The target is a bacterial toxin of the PemK/MazF family, from a type II toxin-antitoxin system. Its site spans strands, loops and a short stretch of helix, with hydrophobic side chains lying among charged ones.

Target sequence: MRRIVRGEVWIVDLGYQGKIRPCVVISQEPEDIDRDLRTVAPFTTQPRRSRFEVPLDVPALSREKSVVDAQNLMTTTSSKFLRKVGRLSGVQLDEVCAAARAWLEL

Starting binder, a nanobody (VHH) of 117 residues: QLQLVESGGGLVQAGGSMRLSCAASGFLDEDIIGWHRQAPGKQRELVAKIDEGVTSYDDSVKGRFTISRDNTKNTVYLQMNSLKVEDTAVYYCAALRFRGMDIKAYWGQGTQVTVSS

Here is the predicted structure of the unmutated complex.
């Protein structure tokens, strides 16, 4: 089974009109009894300074400034994960997850 | 800079078969390569892709089309069987190449496929 670990950054096929985006994995690994699903937050190229957007400094992964859209959470199967490209630091992952919790009121 | 050239298109009767070829200046093993098509007045759509030996297909072509890759020839093929008039389109070869989170798409110029009834 292919491992897709919380905090990793993957290129994900999001399914609508062939959109393929880098995404941060924010969910835990499923066990055998669980569904083969992961929840991700995508990076956006169209930031709007929403309080649910998280600017990150990830120079090893991108030549441009990077913003995660923690409002636009998406859940999909492992087959949609095309390529692992890196991993966020613990602090960066905490920021993304905090924005997602704020969005969801959790 | 990856260069892609499609060939093999043309006119074929409905029910017929055709094989498209995409010759590349050089694929990397990790490149994701696919065939897209665009009919007049429609959006370009992904038809088939191959990612390190794993293939996937649009539902409209499943069971009829087969994508394959010959690494020794830097060539990707689309075998099209049981062709229908609605398969008429310009077919494009495309490759996705990754550098970190940066995605670079490379496109060929396209080859016309016309299916007559």
């Amino acid at each position: 089974m292919r491992r897709i670990v919380r905090g990793e950054v993957w290129i994900v096929d999001l399914g609508y009109q062939g959109k393929i985006r880098p995404c941060v994995v924010i969910s835990q690994e499923p066990e055998d009894i669980d569904r083969d699903l992961r929840t991700v937050a995508p990076f956006t190229t169209q930031p709007r300074r929403s309080r649910f957007e998280v600017p990150l400094d990830v120079p090893a992964l991108s030549r441009e400034k990077s913003v995660v859209d923690a409002q636009n959470l998406m859940t999909t199967t492992s087959s949609k994960f095309l390529r692992k490209v890196g991993r966020l630091s613990g602090v960066q992952l905490d920021e993304v997850c905090a924005a997602a919790r704020a969005w969801l009121e959790l | 800079q990856l260069q892609l050239v499609e060939s093999g298109g043309g006119l074929v009767q409905a029910g017929g078969s055709m094989r498209l070829s995409c010759a590349a200046s050089g694929f990397l093993d990790e490149d994701i390569i696919g065939w897209h098509r665009q009919a007049p007045g429609k959006q370009r759509e992904l038809v088939a892709k191959i990612d390190e030996g794993v293939t996937s297909y649009d539902d409209s072509v499943k069971g009829r089309f087969t994508i394959s890759r010959d690494n020794t020839k830097n060539t990707v093929y689309l075998q099209m069987n049981s062709l229908k008039v609605e398969d008429t389109a310009v077919y494009y070869c495309a490759a996705l190449r990754f550098r970190g989170m940066d995605i670079k798409a490379y496109w060929g110029q396209g080859t016309q496929v016309t299916v007559s009834s």

All structures and outcomes here are computed predictions, and none has been measured in the laboratory. Residues are numbered sequentially along each chain, without an antibody numbering scheme. Every change is in the binder, and each variant is built on and compared with the template, the best design so far.

## Variant 1

What does Ile32→Val/Gly100→Met do to the starting design?

Result: It scores below the start, which remains the template. Ile32 in CDR1 rests against target Leu82, and Gly100 in CDR3 grazes target Ile11, Leu61 and Val85. The variant cannot be placed reliably, so neither change can be singled out.

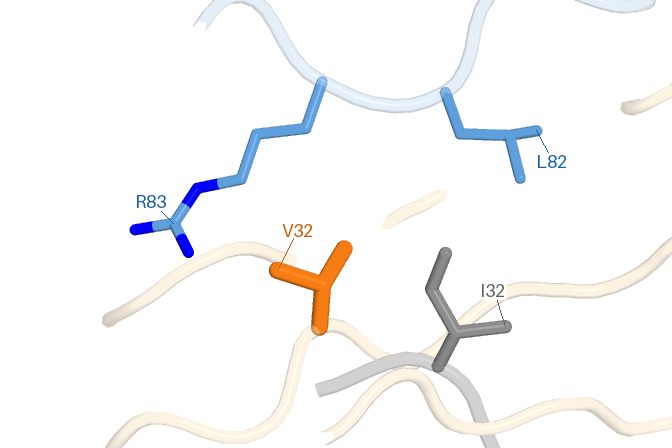
Ile32→Val beside target Leu82 and Arg83, with the old side chain gray, the new one orange and target residues blue. Each close-up shows one of several predicted models, with close polar atoms joined by dashes; the text counts only contacts that most of the models share.

## Variant 2

How does Glu30→Asp/Phe98→Val fare?

Result: It scores far above the template and replaces it. Both smaller residues keep their contacts, position 30 through a backbone hydrogen bond to target Arg83 and position 98 against target Ile11. Binder Lys49 gains packing with target Leu82, as does binder Ile103 with target Pro22, while binder Glu52 loses its salt bridge to target Arg83 and binder Met101 leaves target Val9. Less bulk may let the loops settle better, but the credit belongs to the pair.

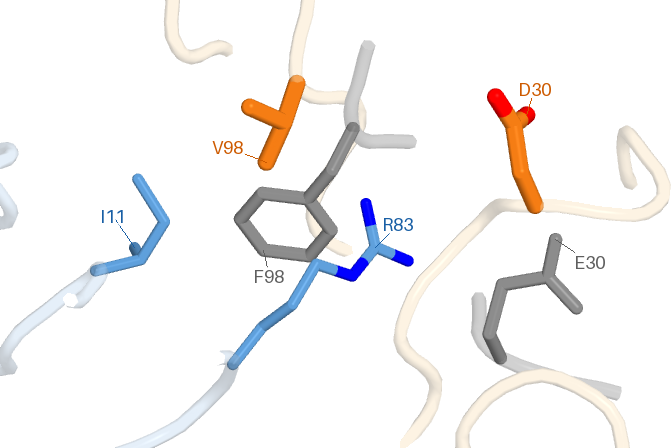
Glu30→Asp/Phe98→Val with target Ile11 and Arg83.

## Variant 3

What comes of Ile32→Val/Gly100→Ala?

Result: The pair scores below the template. Val32 retains isoleucine's contact with target Arg83, and Ala100 presses on target Leu61, which glycine only brushed. The framework gains polar contacts, but binder Leu96 and Ile103 both leave target Ile20, and binder Lys49 loses its packing with target Leu82. The lost packing may outweigh the gains.

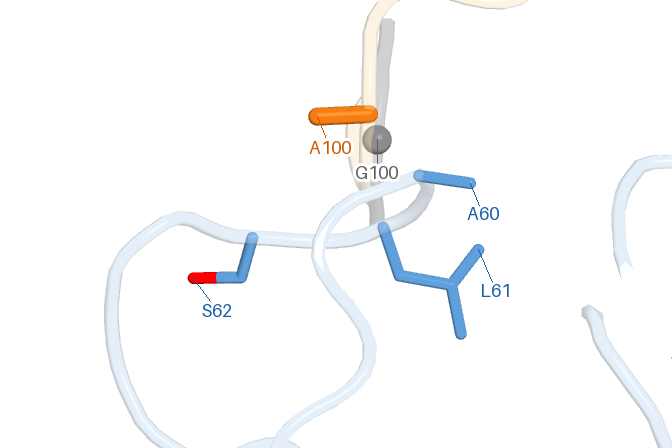
Gly100→Ala beside target Ala60, Leu61 and Ser62.

## Variant 4

What about Gly100→Ile alone?

Result: This variant scores far below the template. Gly100 lies just within reach of target Pro22, Ala60 and Leu61, and with isoleucine no dependable complex is predicted. A branched side chain may crowd this spot or resist a backbone shape that glycine allows.

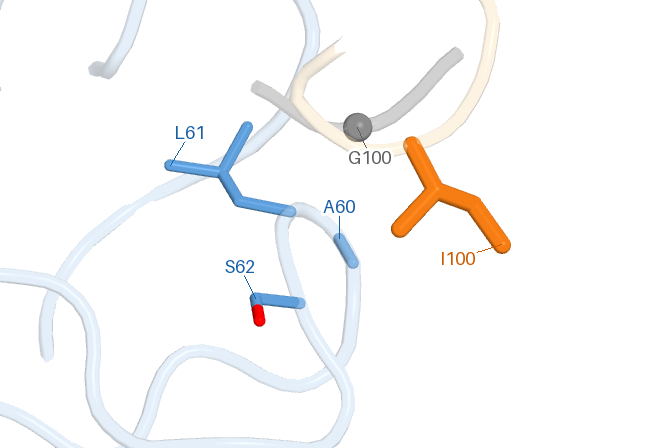
Gly100→Ile near target Ala60, Leu61 and Ser62.

## Variant 5

How do two serines, Asp31→Ser/Gly100→Ser, compare?

Result: They score far below the template. Position 31 in CDR1 stays at the fringe of target Arg83, Ser100 adds a hydrogen bond to the backbone of target Leu61, and binder Ile32 gains contact with target Leu82. These contacts do not explain the drop, though losing glycine's flexibility might.

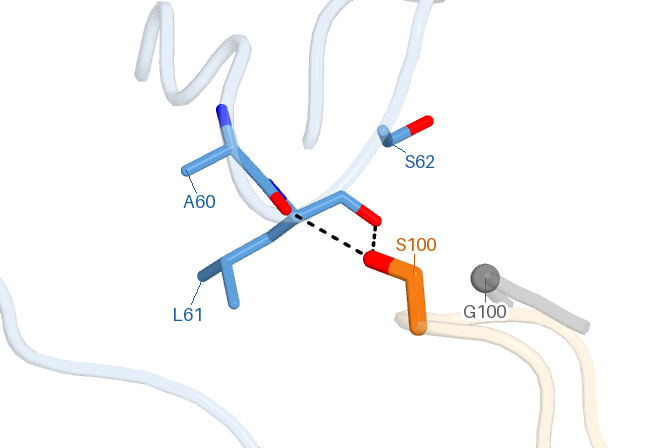
Gly100→Ser with target Ala60, Leu61 and Ser62.

## Variant 6

What happens with Ile103→Thr in CDR3?

Result: It scores far below the template. Ile103 lies across target Ile11, Ile20, Arg21 and Pro22, and threonine trades that packing for a hydrogen bond to the backbone of target Ile20. Despite new contacts from binder Arg44 and Leu96, a smaller polar residue seems a poor cover for this largely hydrophobic patch.

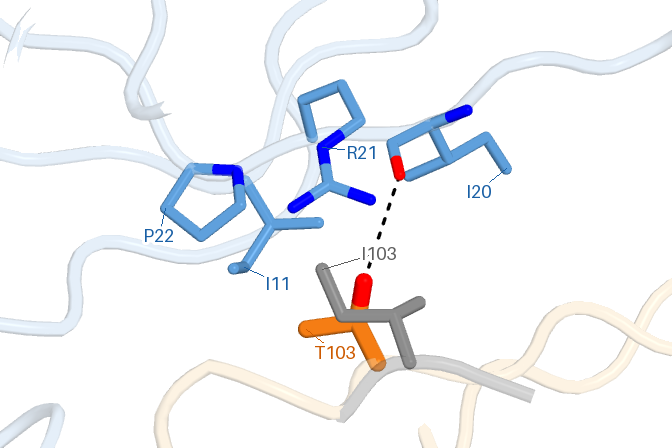
Ile103→Thr among target Ile11, Ile20, Arg21 and Pro22.

## Variant 7

Where does Ile32→Glu leave the design?

Result: Glutamate scores far below the template. Ile32 leans on target Arg83, and the variant has no reliable placement. An acid might seem a natural partner for arginine, but this position probably needs nonpolar contact, and CDR1 already carries Asp30 and Asp31.

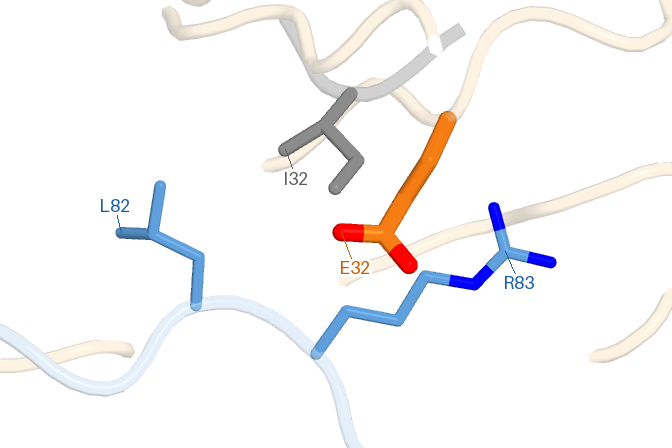
Ile32→Glu beside target Leu82 and Arg83.

## Variant 8

What is the effect of Gly100→Thr/Ile103→Leu?

Result: Together they score far below the template. Threonine puts a branch where glycine skirts target Leu61, and leucine reshapes the side chain covering target Ile11 and Ile20. The modelled complex is too uncertain to read. Losing glycine could be enough, as in variant 4, so leucine's own effect is unknown.

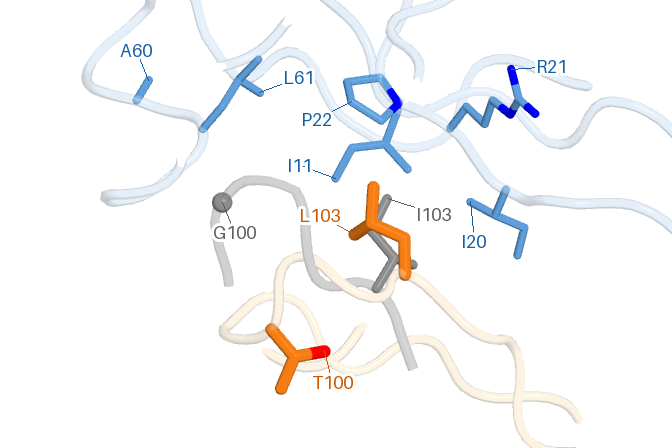
Gly100→Thr/Ile103→Leu with target Ile11, Ile20, Pro22 and Leu61.

## Variant 9

What follows from the charge reversal Lys49→Asp in CDR2?

Result: The variant scores far below the template. Lys49 sits near the like charge of target Arg2, but it also lies against target Leu82 and hydrogen bonds to that residue's backbone. Aspartate is shorter and its side chain cannot donate such a bond, which may be why no convincing complex emerges.

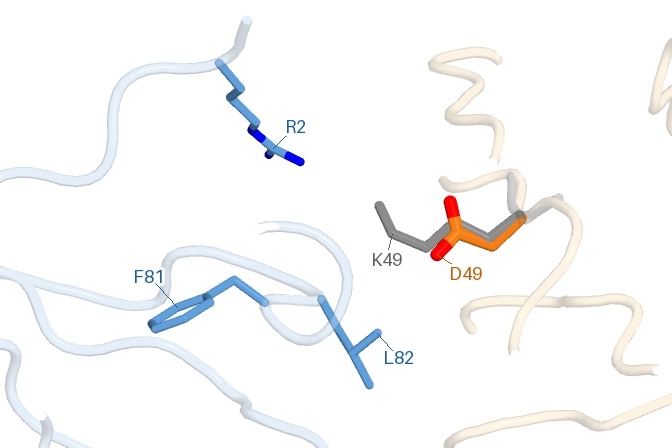
Lys49→Asp, with the variant laid onto the template's pose, near target Arg2, Phe81 and Leu82.

## Variant 10

How does Ile32→Val/Met101→Ile turn out?

Result: It scores below the template. Val32 still meets target Arg83. In CDR3, Met101 reaches target Pro22, Phe43, Thr44, Thr45 and Leu61. Isoleucine gives up the threonines while adding target Ser62 and a backbone hydrogen bond with target Leu61. Elsewhere some contacts form, but binder Ile103 leaves target Pro22. Methionine's length may suit this surface better, though the change is not isolated.

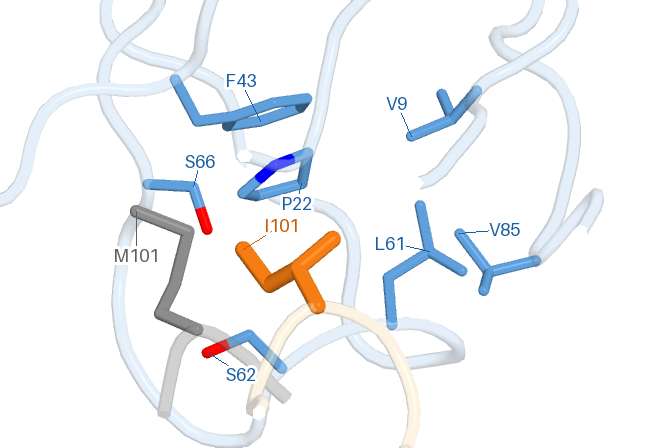
Met101→Ile among target Pro22, Phe43, Leu61 and Ser62.

## Variant 11

What does Lys49→Leu/Leu96→Gln do?

Result: It scores about level with the template and is not carried forward. In a shifted pose, Leu49 contacts target Asp13 and Leu82, shedding both lysine's hydrogen bond and its like-charge pairing with target Arg2. Gln96 in CDR3 meets target Ile20 as leucine did. Binder Asp102 gains a hydrogen bond to target Ser62, while binder Ile103 leaves target Arg21 and Pro22, so gains and losses may cancel.

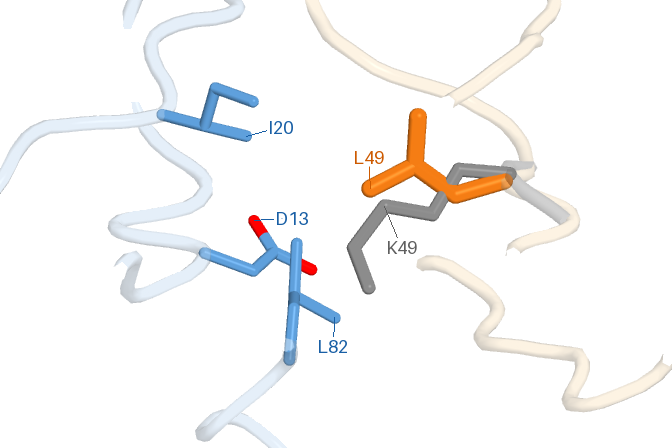
Lys49→Leu, with the old binder laid onto the new pose, near target Asp13, Ile20 and Leu82.

## Variant 12

And Ile32→Asp/Gly100→Ile?

Result: This pair scores far below the template. An acid replaces the nonpolar contact with target Arg83, bulk is added beside target Leu61, and the binder's position becomes uncertain. Variants 4 and 7 suggest that either change could be costly.

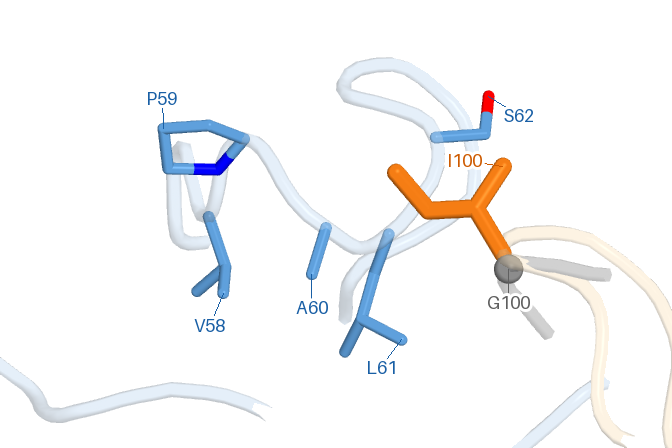
Gly100→Ile, with the variant laid onto the template's pose, along target Val58 to Ser62.

## Variant 13

How does the design respond to Met101→Ser?

Result: It scores far below the template. Of methionine's contacts, serine keeps only target Leu61, and binder Val98 also comes away from target Ile11. This lone change suggests that the surface around target Pro22 and Phe43 needs a substantial nonpolar side chain.

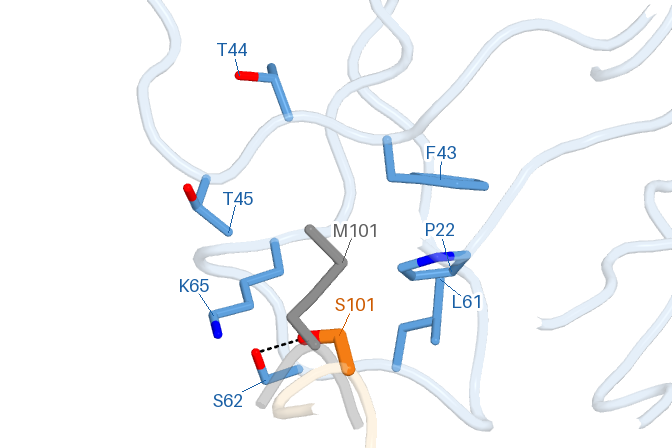
Met101→Ser with target Pro22, Phe43, Thr44, Thr45 and Leu61.

## Variant 14

What about Asp51→Trp in CDR2?

Result: Tryptophan scores far below the template. Asp51 forms a salt bridge with target Arg83, which a large neutral ring cannot reproduce, and the variant finds no trustworthy fit. Lost charge, added bulk or both may be responsible.

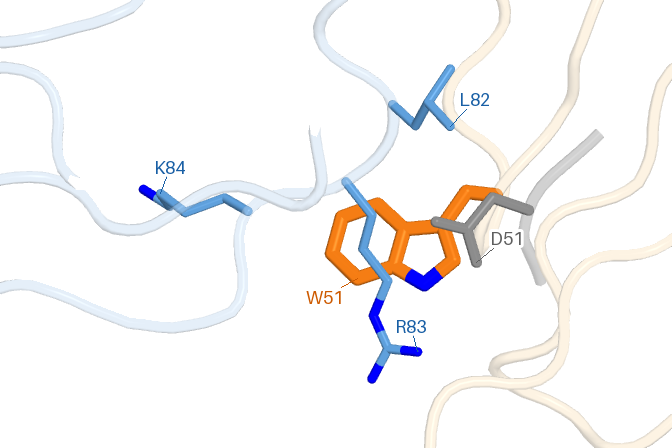
Asp51→Trp beside target Leu82, Arg83 and Lys84.

## Variant 15

What comes of Ile32→Val/Glu52→Arg?

Result: The pair scores above the template, and both changes are carried forward. Val32 keeps the contact with target Arg83. In CDR2, Glu52 hardly reaches that arginine, and Arg52 brings a like charge close to it, which does not explain a gain. The benefit may lie in the framework: binder Arg44 and Leu46 gain backbone hydrogen bonds with target Lys80 and Ser79 respectively, and Leu46 takes over from binder Lys49 in packing against target Leu82. Neither change is tested alone.

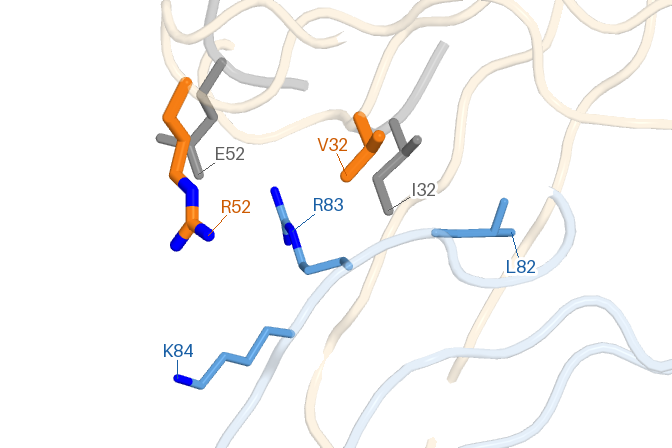
Ile32→Val/Glu52→Arg with target Leu82, Arg83 and Lys84.

## Variant 16

How does the isomer swap Leu96→Ile fare?

Result: It scores above the template and takes its place. Leu96 touches target Ile11, Ile20 and Leu82, of which isoleucine keeps only Leu82. Binder Met101 also leaves target Pro22, and binder Ile103 leaves target Arg21. The contacts do not account for the improvement, though branching nearer the backbone may steady the base of CDR3.

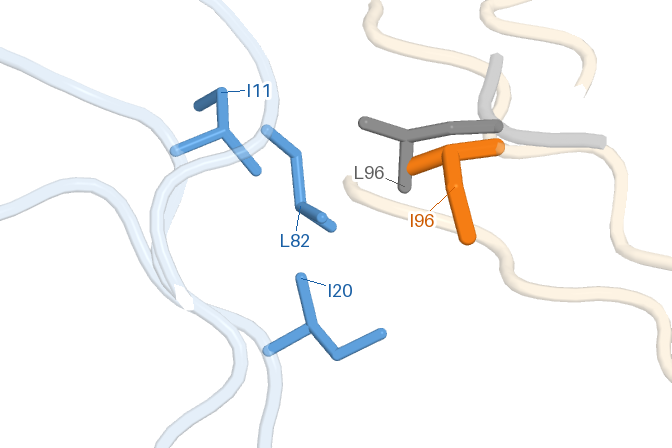
Leu96→Ile among target Ile11, Ile20 and Leu82.

## Variant 17

What happens with Val32→Trp/Ile103→Trp?

Result: The two tryptophans score far below the template. Val32 fits against target Arg83, and Ile103 against target Ile11, Ile20 and Pro22. With the rings in their place, no reliable arrangement is predicted, perhaps because one or both positions lack room.

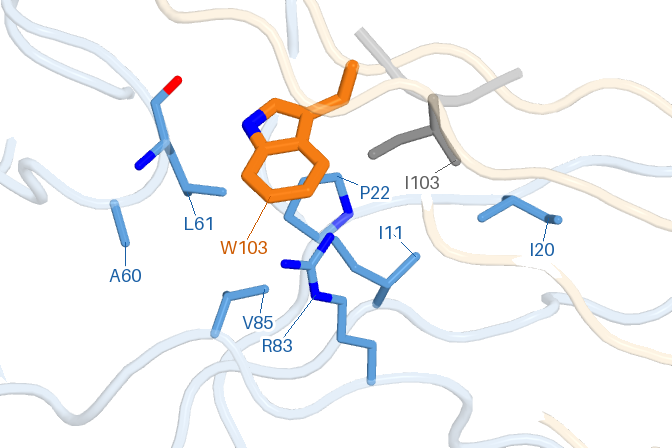
Ile103→Trp near target Ile11, Ile20, Pro22 and Leu61.

## Variant 18

How does Asp31→Asn/Ile103→Val compare?

Result: It scores below the template. Asn31, like aspartate, only skims target Arg83, while the shorter Val103 holds target Ile11 but loses Ile20 and Pro22. The binder shifts, gaining a hydrogen bond from its His36 to target Asp13 but losing its Arg44 salt bridge to that residue and the backbone bonds to target Ser79 and Lys80. Reduced reach at position 103 is a plausible contributor.

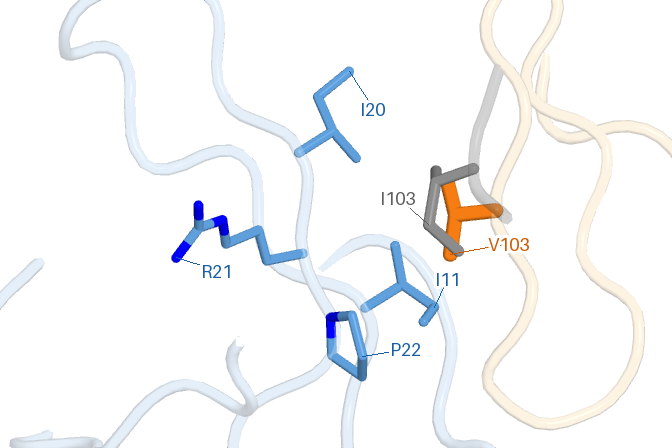
Ile103→Val with target Ile11, Ile20, Arg21 and Pro22.

## Variant 19

What is the effect of Asp51→Val/Ile96→Met?

Result: This variant scores far below the template. Valine removes the acid paired with target Arg83, and flexible methionine replaces the branched residue against target Leu82. The new contacts cannot be modelled with confidence. Loss of the salt bridge would fit variant 14 too, but methionine may share the cost.

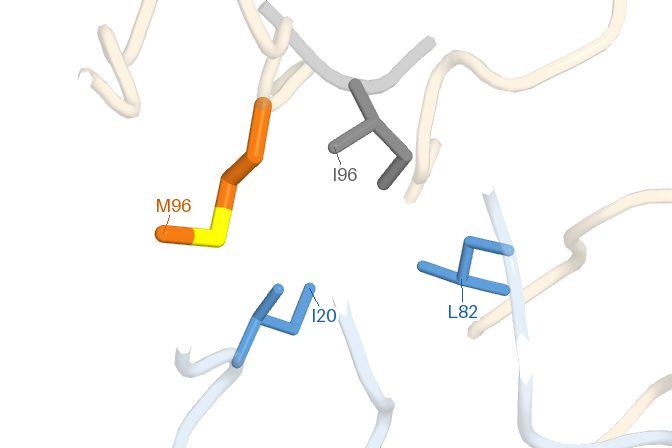
Ile96→Met beside target Ile20 and Leu82.

## The final design

Which design ranks highest?

Variant 16 does, scoring far above the start. It carries Glu30→Asp/Ile32→Val/Glu52→Arg/Leu96→Ile/Phe98→Val, and its interface is predicted with confidence.

Final sequence: QLQLVESGGGLVQAGGSMRLSCAASGFLDDDVIGWHRQAPGKQRELVAKIDRGVTSYDDSVKGRFTISRDNTKNTVYLQMNSLKVEDTAVYYCAAIRVRGMDIKAYWGQGTQVTVSS

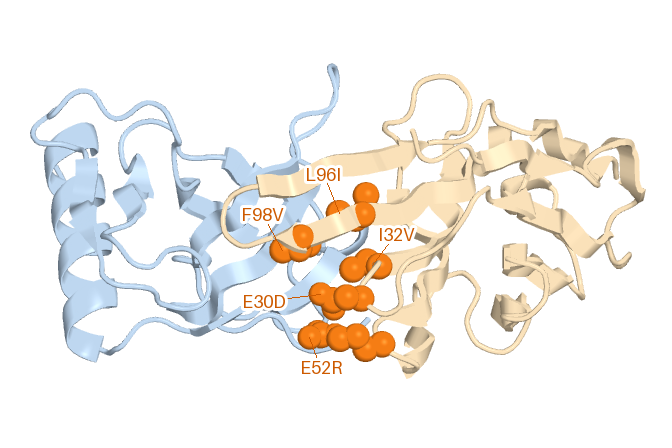
The whole final complex, with the target pale blue, the binder pale orange and the side chains that differ from the start as orange spheres.

## What does this target want from a binder?

The predictions favor a hydrophobic CDR3 of the appropriate size and shape. Binder Ile103 covers target Ile11, Ile20 and Pro22, and the long Met101 reaches target Phe43 and Leu61. Compact, branched Ile96 and Val98 meet target Leu82 and Ile11 respectively. Position 100 is best left as glycine, since every variant that replaces it scores below its template.

Around target Arg83, they favor an acid at binder position 51, a modest nonpolar residue at 32 and a backbone hydrogen bond from position 30. Binder Lys49 bonds to the backbone of target Leu82, although leucine is tolerated at 49 alongside Gln96. The framework completes the modelled interface, with Arg44 pairing with target Asp13 and Leu46 resting on target Leu82.

The predictions disfavor acids at binder positions 32 and 49, small polar residues at 101 and 103, replacement of Asp51, and tryptophans at 32 and 103 together. A nearby opposite charge or an extra hydrogen bond is a poor guide to predicted binding here when it comes at the cost of nonpolar packing.